Biochemist: Which surface of tail protein X from Aliarcobacter does this antibody Fv cover? Here are the sequences.

Target: MFKYTVTQNTTLDKVIYQFYKNLDDFKVILEANPLLKNKVILEVGDVVNLPILEKKQEVKVKRLWD

Starting Fv: VH: QVQLVQSGAEVKKPGASVKVSCKASGYTFTDQYIHWVRQAPGQRLEWMGWINPENGETRYSQKFQDRVTITRDTSTTTAYMELSSLRSEDTAVYYCALGGFYRSFGGLYIWGQGTMVTVSS VL: DIVMTQSPDSLAVSLGERATINCKSSQSLYDSKIGLNLLAWYQQKPGQPPNLLIYWADTRASGVPDRFSGSGSGTDFTLTISSLQAEDVAVYYCHQGYDETWTFGGGTKVEIK

Modelled complex:
């Protein structure tokens, strides 16, 4: 489980895309962040949980640096 | 604080053009799509189009496609909507709004205060 | 364009009673890539911009009272106000963000009976 602390106002879909380079597992990641589900704007200091996904972990080995 | 601040009210004659500005602050300007929505007095909301500020790509409602141009200036973090060949039916409040990083968000979560455009002879 | 049909056009409800607004889309709003319905609800009071109430069909935006709830999936969606308050008098719009061209429903005016 990686944790990202927001450094500038953003949205969850942006954070997910920056980390995973896709939105395929958006719902799984949303479920890992129940405190953020209702936060349209993520603010400085908010913590985003970024789970290591079985599919993403396999993809990370192959396409970590896409 | 994320906000959108629009230019002031405009009075125009039929056949003219109007260009409404939308100044964004409190976030990375190129990260979020900007949408334009209008509302004639007593009428429903009408979506006009969006712009991706990162690359300038736009998509317009079929109704407005021939008359609307949406642009942005990344150096001033400002989006613009220009509507040409104005008619009295174009009298409305024009809003800009944020729609997220990618269209997957599905909602307009920050709105500008609105710009009244009145078209009269 | 995806057609969004709201019903009823207007609704009068006694204070403290339940208000129910329906929205139907001409095609499914379920996005299998993200596993969510791309349907939003807005509240608009006179002279003000719309406010986002609900996104992803059932998720309340921050600061929205829990008497507001969204439900439904695919093509049929419902906004419910479980106990109407005086400040809930407004026009409510549904909205699809599924395709490249976004569309709004026609609006439902909610009044106190």
């Amino acid at each position: 489980m990686f944790k990202y602390t927001v450094t500038q106002n953003t949205t969850l879909d942006k954070v997910i895309y920056q980390f995973y380079k896709n939105l395929d597992d958006f719902k799984v990641i949303l479920e890992a962040n129940p405190l953020l589900k209702n936060k349209v704007i993520l603010e400085v200091g908010d913590v985003v949980n970024l789970p290591i996904l079985e599919k993403k972990q396999e993809v990370k080995v192959k396409r970590l640096w896409d | 604080q994320v906000q959108l601040v629009q230019s002031g009210a405009e009075v125009k004659k039929p056949g003219a053009s109007v260009k409404v500005s939308c100044k964004a602050s409190g976030y990375t300007f190129t990260d979020q799509y900007i949408h334009w929505v209008r509302q004639a007095p007593g009428q429903r909301l009408e979506w006009m189009g969006w712009i991706n500020p990162e690359n300038g790509e736009t998509r317009y409602s079929q109704k407005f496609q021939d008359r609307v141009t949406i642009t942005r200036d990344t150096s001033t973090t400002t989006a613009y909507m220009e509507l040409s060949s104005l008619r009295s039916e174009d009298t409305a409040v024009y809003y800009c709004a944020l729609g997220g990083f990618y269209r997957s968000f599905g909602g307009l979560y920050i709105w500008g205060q609105g710009t009244m455009v009145t078209v009269s002879s | 364009d995806i057609v969004m049909t709201q019903s009823p056009d207007s609704l009068a409800v006694s204070l403290g009673e339940r208000a129910t607004i329906n929205c139907k889309s001409s095609q499914s709003l379920y996005d299998s890539k993200i596993g969510l319905n791309l349907l939003a609800w807005y509240q608009q009071k006179p002279g003000q911009p719309p406010n986002l109430l609900i996104y992803w069909a059932d998720t309340r935006a921050s600061g929205v009272p829990d008497r507001f709830s969204g439900s439904g999936s695919g093509t049929d969606f419902t906004l419910t106000i479980s106990s109407l308050q005086a400040e809930d008098v407004a026009v409510y719009y549904c909205h699809q963000g599924y395709d490249e061209t976004w569309t709004f429903g026609g609006g439902t005016k909610v009044e106190i009976k």

Structural biologist: It covers a patch of helices and adjoining loops with mixed greasy, polar and charged side chains. Every structure and outcome here is computed, and none reflects a measured affinity. H: and L: mark the antibody's heavy and light chains, each numbered sequentially; residues without a prefix belong to the target.

Biochemist: The first trial pairs H:D31Q in CDR-H1 with H:F101W in CDR-H3. What happens?

Structural biologist: The pair is predicted to be neutral, so the starting design remains the parent sequence, our best so far. H:Gln31 trades a salt bridge with Lys14 for a hydrogen bond to Thr10. H:Trp101 still lies against Lys14 and Tyr17 but loses Asp13, and some contacts with Asn9 and Thr11 disappear elsewhere.

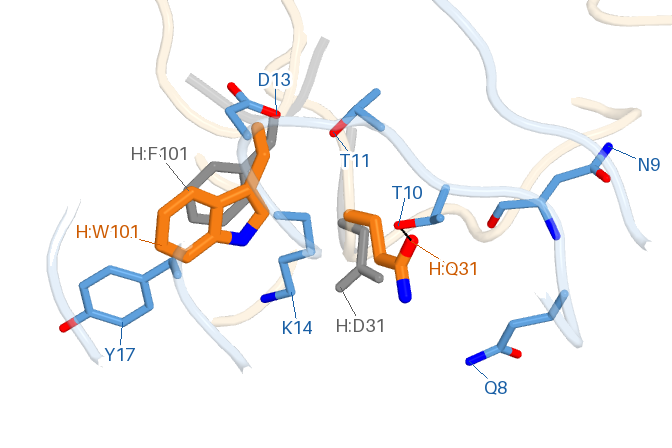
H:D31Q and H:F101W near Thr10, Asp13, Lys14 and Tyr17, with old side chains gray, new ones orange and target residues blue. Each close-up shows one of several predicted models, with close polar atoms joined by dashes; the text goes by what most predictions agree on, which may be fewer bonds.

Biochemist: What about H:S104E in CDR-H3 with L:Y55W in the framework?

Structural biologist: That is predicted to be deleterious. H:Ser104 grazed Asp13, while L:Tyr55 touched Val40 and hydrogen-bonded to the Lys37 backbone. The variant has no reliable placement; acid-to-acid repulsion or the missing tyrosine hydroxyl could be responsible.

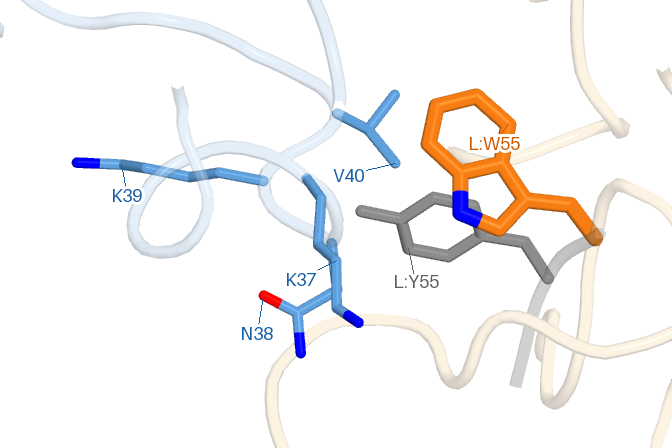
L:Y55W beside Lys37, Asn38 and Val40.

Biochemist: And H:F101D with L:I34V, in CDR-L1?

Structural biologist: Also deleterious in the prediction, with the binding mode left uncertain. Aspartate replaces a ring that covered Asp13, Lys14 and Tyr17, and valine shortens a side chain resting against Phe26. Either could weaken hydrophobic packing.

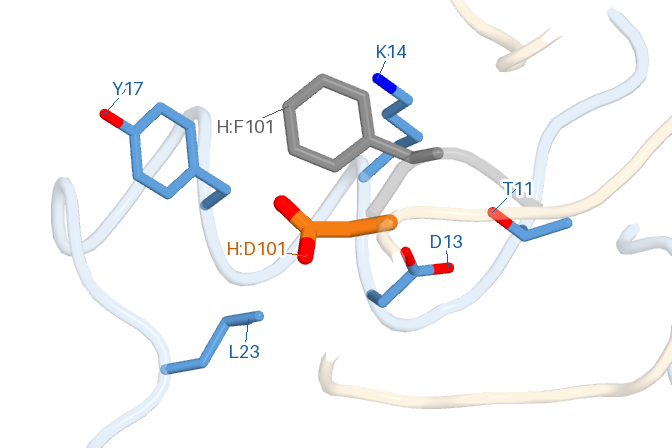
H:F101D near Asp13, Lys14 and Tyr17.

Biochemist: How do H:R103G and H:Y109F, both in CDR-H3, fare?

Structural biologist: They are predicted to be strongly beneficial, and both enter the parent sequence. H:Arg103 had no stable partner; glycine just brushes Asp13. H:Phe109 keeps the tyrosine's contacts with Thr11, Val40 and Ile41. H:Gln32 now meets Thr11, and the H:Ser104 backbone hydrogen-bonds to Asp13. Glycine may let the loop settle closer, but neither mutation can be credited alone.

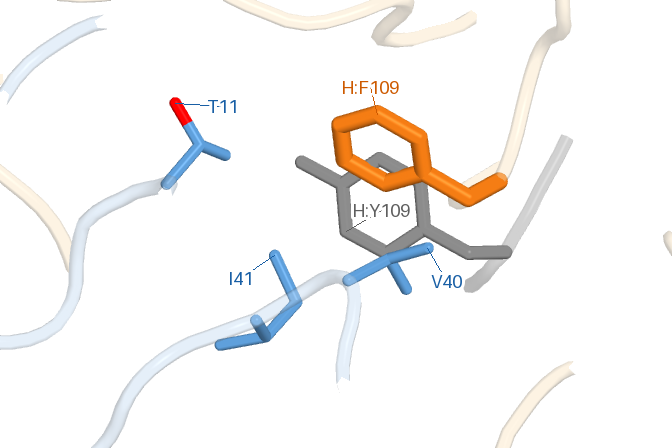
H:Y109F beside Thr11, Val40 and Ile41.

Biochemist: Next, L:K33H in CDR-L1 with L:R60S in CDR-L2?

Structural biologist: The predicted effect is deleterious. Histidine hydrogen-bonds to Asp24, which lysine only grazed, and serine preserves the backbone bond to Asn38. However, H:Phe101 loses Asp13 and L:Thr59 loses Asn38, so the local gain may cost fit elsewhere.

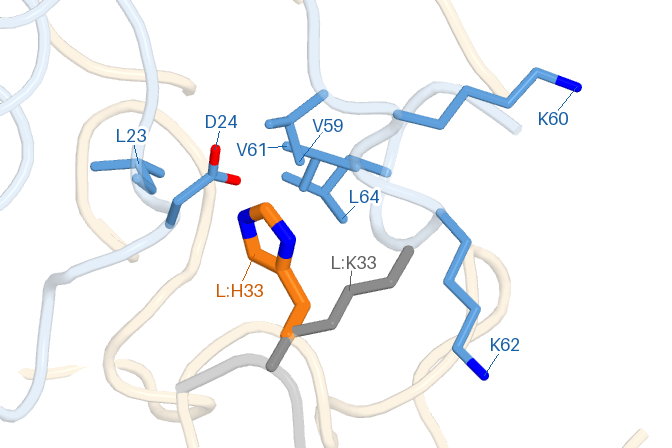
L:K33H near Leu23 and Asp24.

Biochemist: What does H:Y27R do in CDR-H1?

Structural biologist: It is predicted to be strongly deleterious. The tyrosine leaned against Asn9, and with arginine no dependable complex emerges. The ring may also support the loop's shape, which a flexible, charged chain would do poorly.

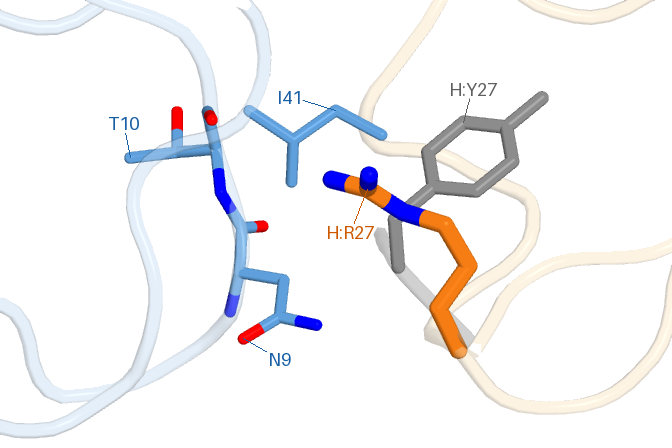
H:Y27R near Asn9, Thr10 and Ile41.

Biochemist: And L:I34G by itself?

Structural biologist: Strongly deleterious, by prediction. Glycine removes the side chain that met Phe26, and the antibody's position becomes uncertain. That exposed ring probably needs a hydrophobic partner here.

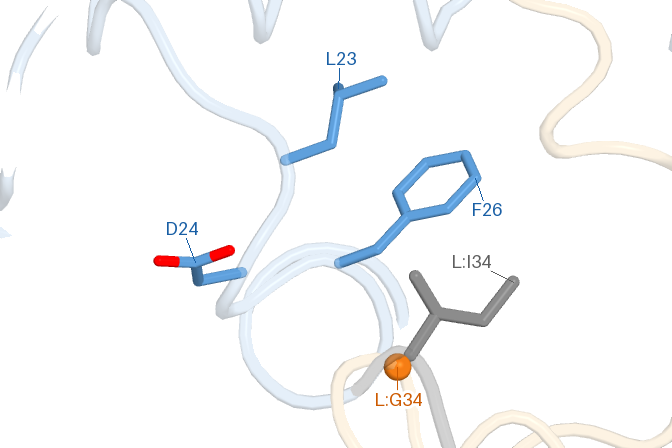
L:I34G beside Phe26.

Biochemist: Suppose H:Y102F, in CDR-H3, accompanies L:K33S?

Structural biologist: The combination is predicted to be deleterious. Phenylalanine keeps the backbone bond to Asp13 and contacts with Tyr17 and Leu23, adding Trp65. Serine hydrogen-bonds to Arg63 instead of skimming Leu23 and Asp24. Meanwhile H:Gln32 leaves Thr11 and L:Thr59 leaves Asn38, perhaps outweighing those gains.

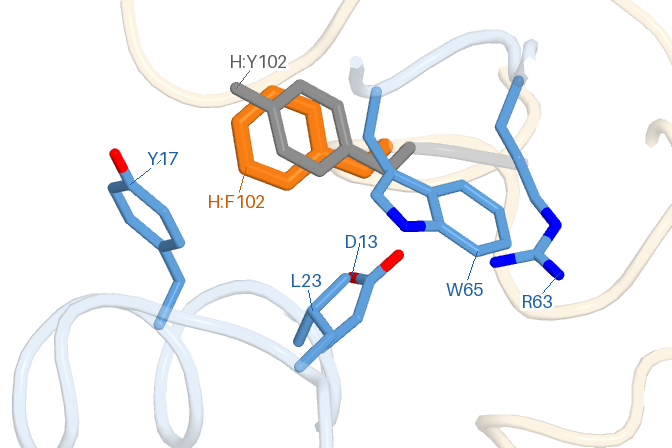
H:Y102F among Asp13, Tyr17, Leu23 and Trp65.

Biochemist: What about L:S62F in CDR-L2?

Structural biologist: The prediction is deleterious. Both residues make the same backbone-to-backbone hydrogen bond with Asn38, and the ring finds no new partner. The contacts don't explain the decline.

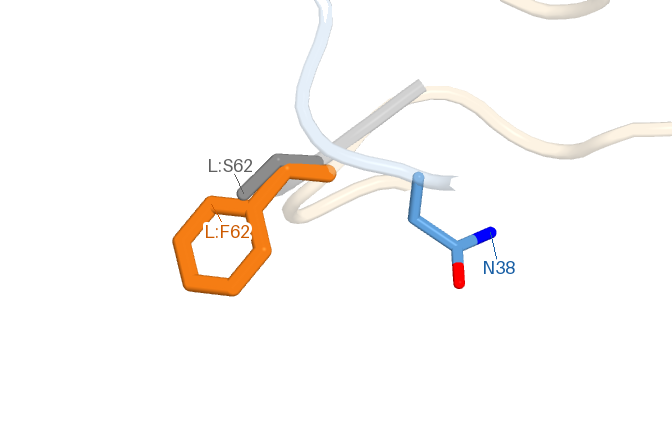
L:S62F beside Asn38.

Biochemist: How does H:Y102I turn out?

Structural biologist: It is predicted to be strongly deleterious. Tyrosine contacted Tyr17 and Leu23 and bonded to Asp13 through its backbone; the isoleucine variant cannot be placed reliably. Branching next to the backbone may distort this loop.

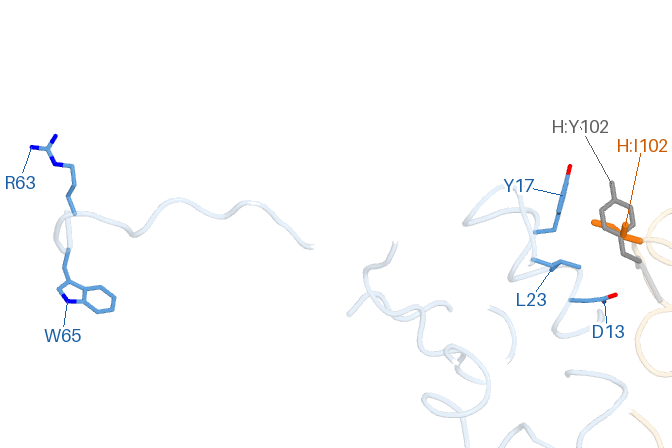
H:Y102I near Asp13, Tyr17 and Leu23.

Biochemist: And H:G100K in CDR-H3, together with L:I34V?

Structural biologist: This trial is predicted to be strongly deleterious, with no trustworthy arrangement. H:Gly100 sat just within reach of Thr11 and Asp13, where lysine may not fit. Valine again trims the partner of Phe26, so the blame can't be divided.

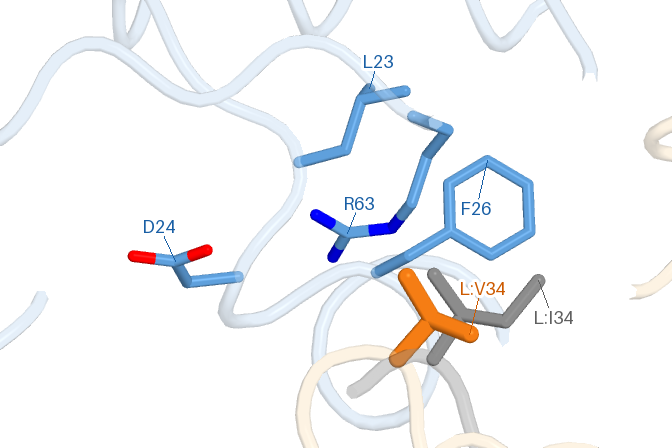
L:I34V near Leu23 and Phe26.

Biochemist: What of the CDR-L2 neighbours L:A61E and L:S62T?

Structural biologist: They come out deleterious in the prediction. Alanine only skimmed Asn38, whereas glutamate touches Val40 and hydrogen-bonds to its backbone. Threonine keeps the Asn38 bond and adds another. But H:Phe101 loses Asp13, hinting that extra bonds here disturb the central fit.

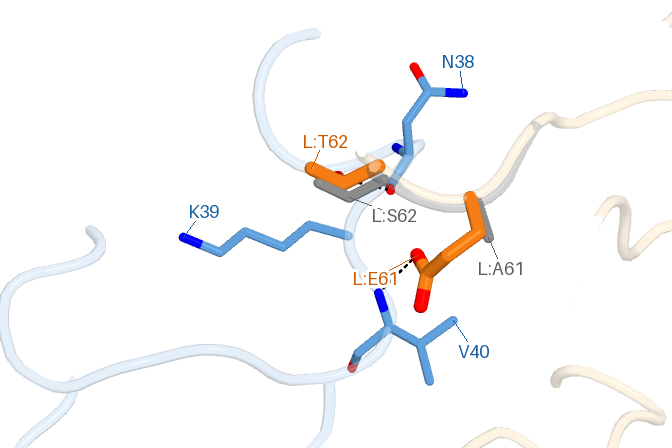
L:A61E and L:S62T along Asn38, Lys39 and Val40.

Biochemist: Now H:W50R in CDR-H2 with H:F109P?

Structural biologist: A strongly deleterious effect is predicted, and the docking becomes doubtful. Proline removes the ring covering Thr11, Val40 and Ile41 and constrains the backbone. H:Trp50 had no consistent target contact, though arginine there could unsettle the antibody itself.

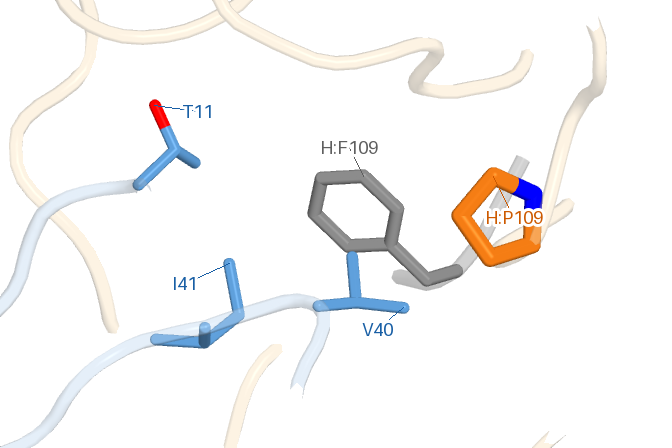
H:F109P beside Thr11, Val40 and Ile41.

Biochemist: What happens when H:F101W is paired with H:S104A?

Structural biologist: That is predicted to be beneficial, and both join the parent sequence. Tryptophan retains Asp13, Lys14 and Tyr17, alanine retains Asp13 and Phe26, and both keep their backbone bonds to Asp13. H:Tyr102 loses its Asp13 bond, and H:Phe105 loses Thr11. The contacts don't account for the gain, though a broader ring or a methyl beside Phe26 might fit better.

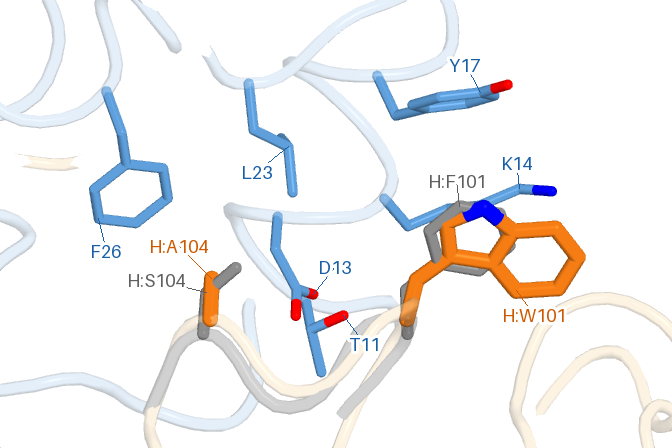
H:F101W and H:S104A around Asp13, Lys14, Tyr17 and Phe26.

Biochemist: And H:Y102F with the reversion H:A104S?

Structural biologist: Together they are predicted to be deleterious. Serine adds a hydrogen bond to Asp13, and H:Phe105 regains Thr11, but H:Phe102 gives up Tyr17 and Leu23 for Trp65. That may be a poor exchange, or serine may suit Phe26 less well.

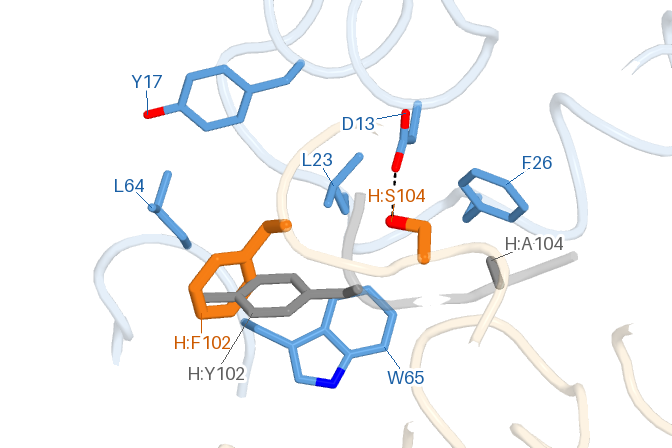
H:Y102F and H:A104S near Asp13, Tyr17, Leu23, Phe26 and Trp65.

Biochemist: How about two tyrosines, H:D31Y and L:K33Y?

Structural biologist: The predicted outcome is strongly deleterious. H:Tyr31 hydrogen-bonds to Gln8 and touches Thr10 and Lys14, while L:Tyr33 reaches Val59 and Lys62. H:Tyr102 regains its Asp13 bond as H:Trp101 loses side-by-side contact with that residue. Two salt bridges vanish, H:Asp31 to Lys14 and L:Lys33 to Asp24, a plausible cause.

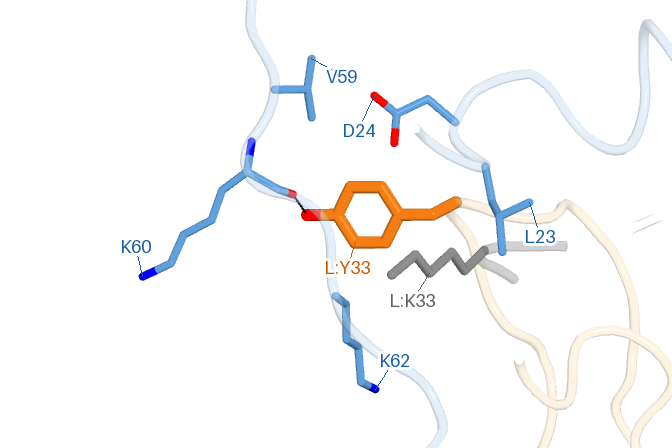
L:K33Y near Asp24, Val59 and Lys62.

Biochemist: What does H:A104G do?

Structural biologist: It is predicted to be strongly deleterious. Alanine nestled against Asp13 and Phe26; without its methyl, no convincing complex forms. A second glycine beside H:Gly103 may also leave the loop too flexible.

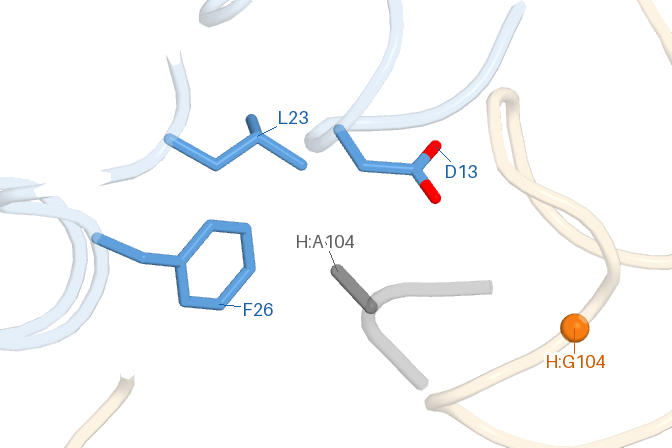
H:A104G overlaid on the earlier design's pose, near Asp13, Leu23 and Phe26.

Biochemist: And H:Y102E?

Structural biologist: This mutation is predicted to be beneficial and is carried forward. Tyrosine lay against Tyr17 and Leu23; glutamate instead meets Arg63 and Trp65 and hydrogen-bonds to the Leu64 backbone. Its unbranched, acidic chain may suit the target's basic C-terminal tail, although it makes no modelled salt bridge.

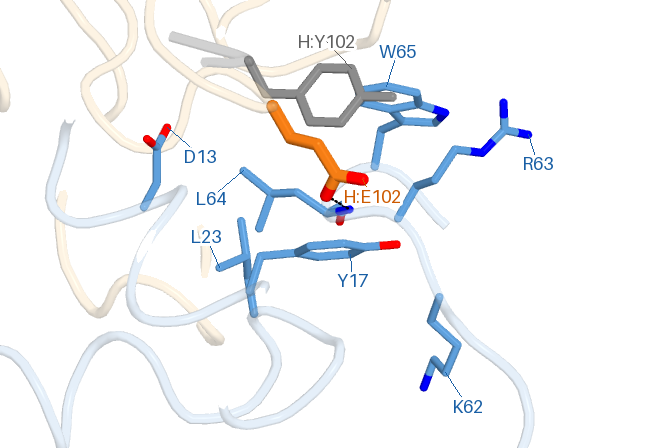
H:Y102E among Tyr17, Leu23, Arg63, Leu64 and Trp65.

Biochemist: Which design is best overall?

Structural biologist: That one, carrying H:F101W, H:Y102E, H:R103G, H:S104A and H:Y109F, all in CDR-H3. It is predicted to be far better than the start, with a confidently modelled interface.

Final Fv: VH: QVQLVQSGAEVKKPGASVKVSCKASGYTFTDQYIHWVRQAPGQRLEWMGWINPENGETRYSQKFQDRVTITRDTSTTTAYMELSSLRSEDTAVYYCALGGWEGAFGGLFIWGQGTMVTVSS VL: DIVMTQSPDSLAVSLGERATINCKSSQSLYDSKIGLNLLAWYQQKPGQPPNLLIYWADTRASGVPDRFSGSGSGTDFTLTISSLQAEDVAVYYCHQGYDETWTFGGGTKVEIK

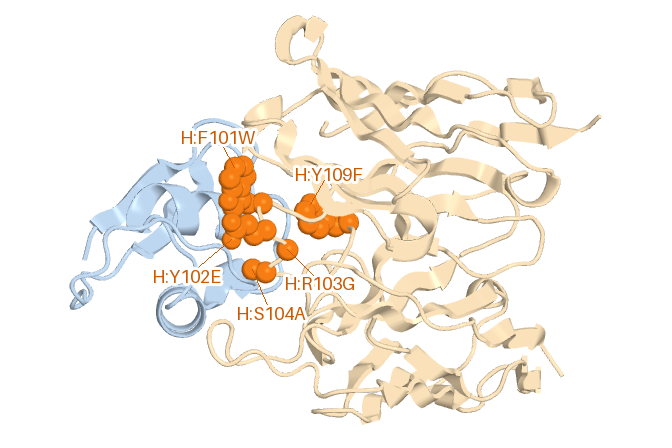
The final complex, target pale blue and binder pale orange, with side chains that differ from the start as orange spheres.

Biochemist: So what does this target want from a binder?

Structural biologist: The predictions favor a CDR-H3 that grips Asp13 through backbone hydrogen bonds, using H:Trp101, H:Gly103 and H:Ala104. That means an aromatic ring over Lys14 and Tyr17, followed by small residues that still offer Phe26 a methyl. H:Glu102 engages the tail from Arg63 to Trp65, helped by a salt bridge from H:Glu57 to Arg63.

Around that core, they favor hydrophobic cover: L:Ile34 and L:Trp56 on Phe26, H:Phe105 and H:Phe109 on Val40, and H:Tyr27 against Asn9. Keep CDR-L2's backbone bonds to Asn38 and, on less direct evidence, the charges of H:Asp31 and L:Lys33 opposite Lys14 and Asp24.

Avoid glycine at L:34 or H:104, isoleucine at H:102, arginine at H:27 and phenylalanine at L:62. Be wary of extra hydrogen bonds at the rim, which here repeatedly accompany lost contacts elsewhere and no predicted improvement.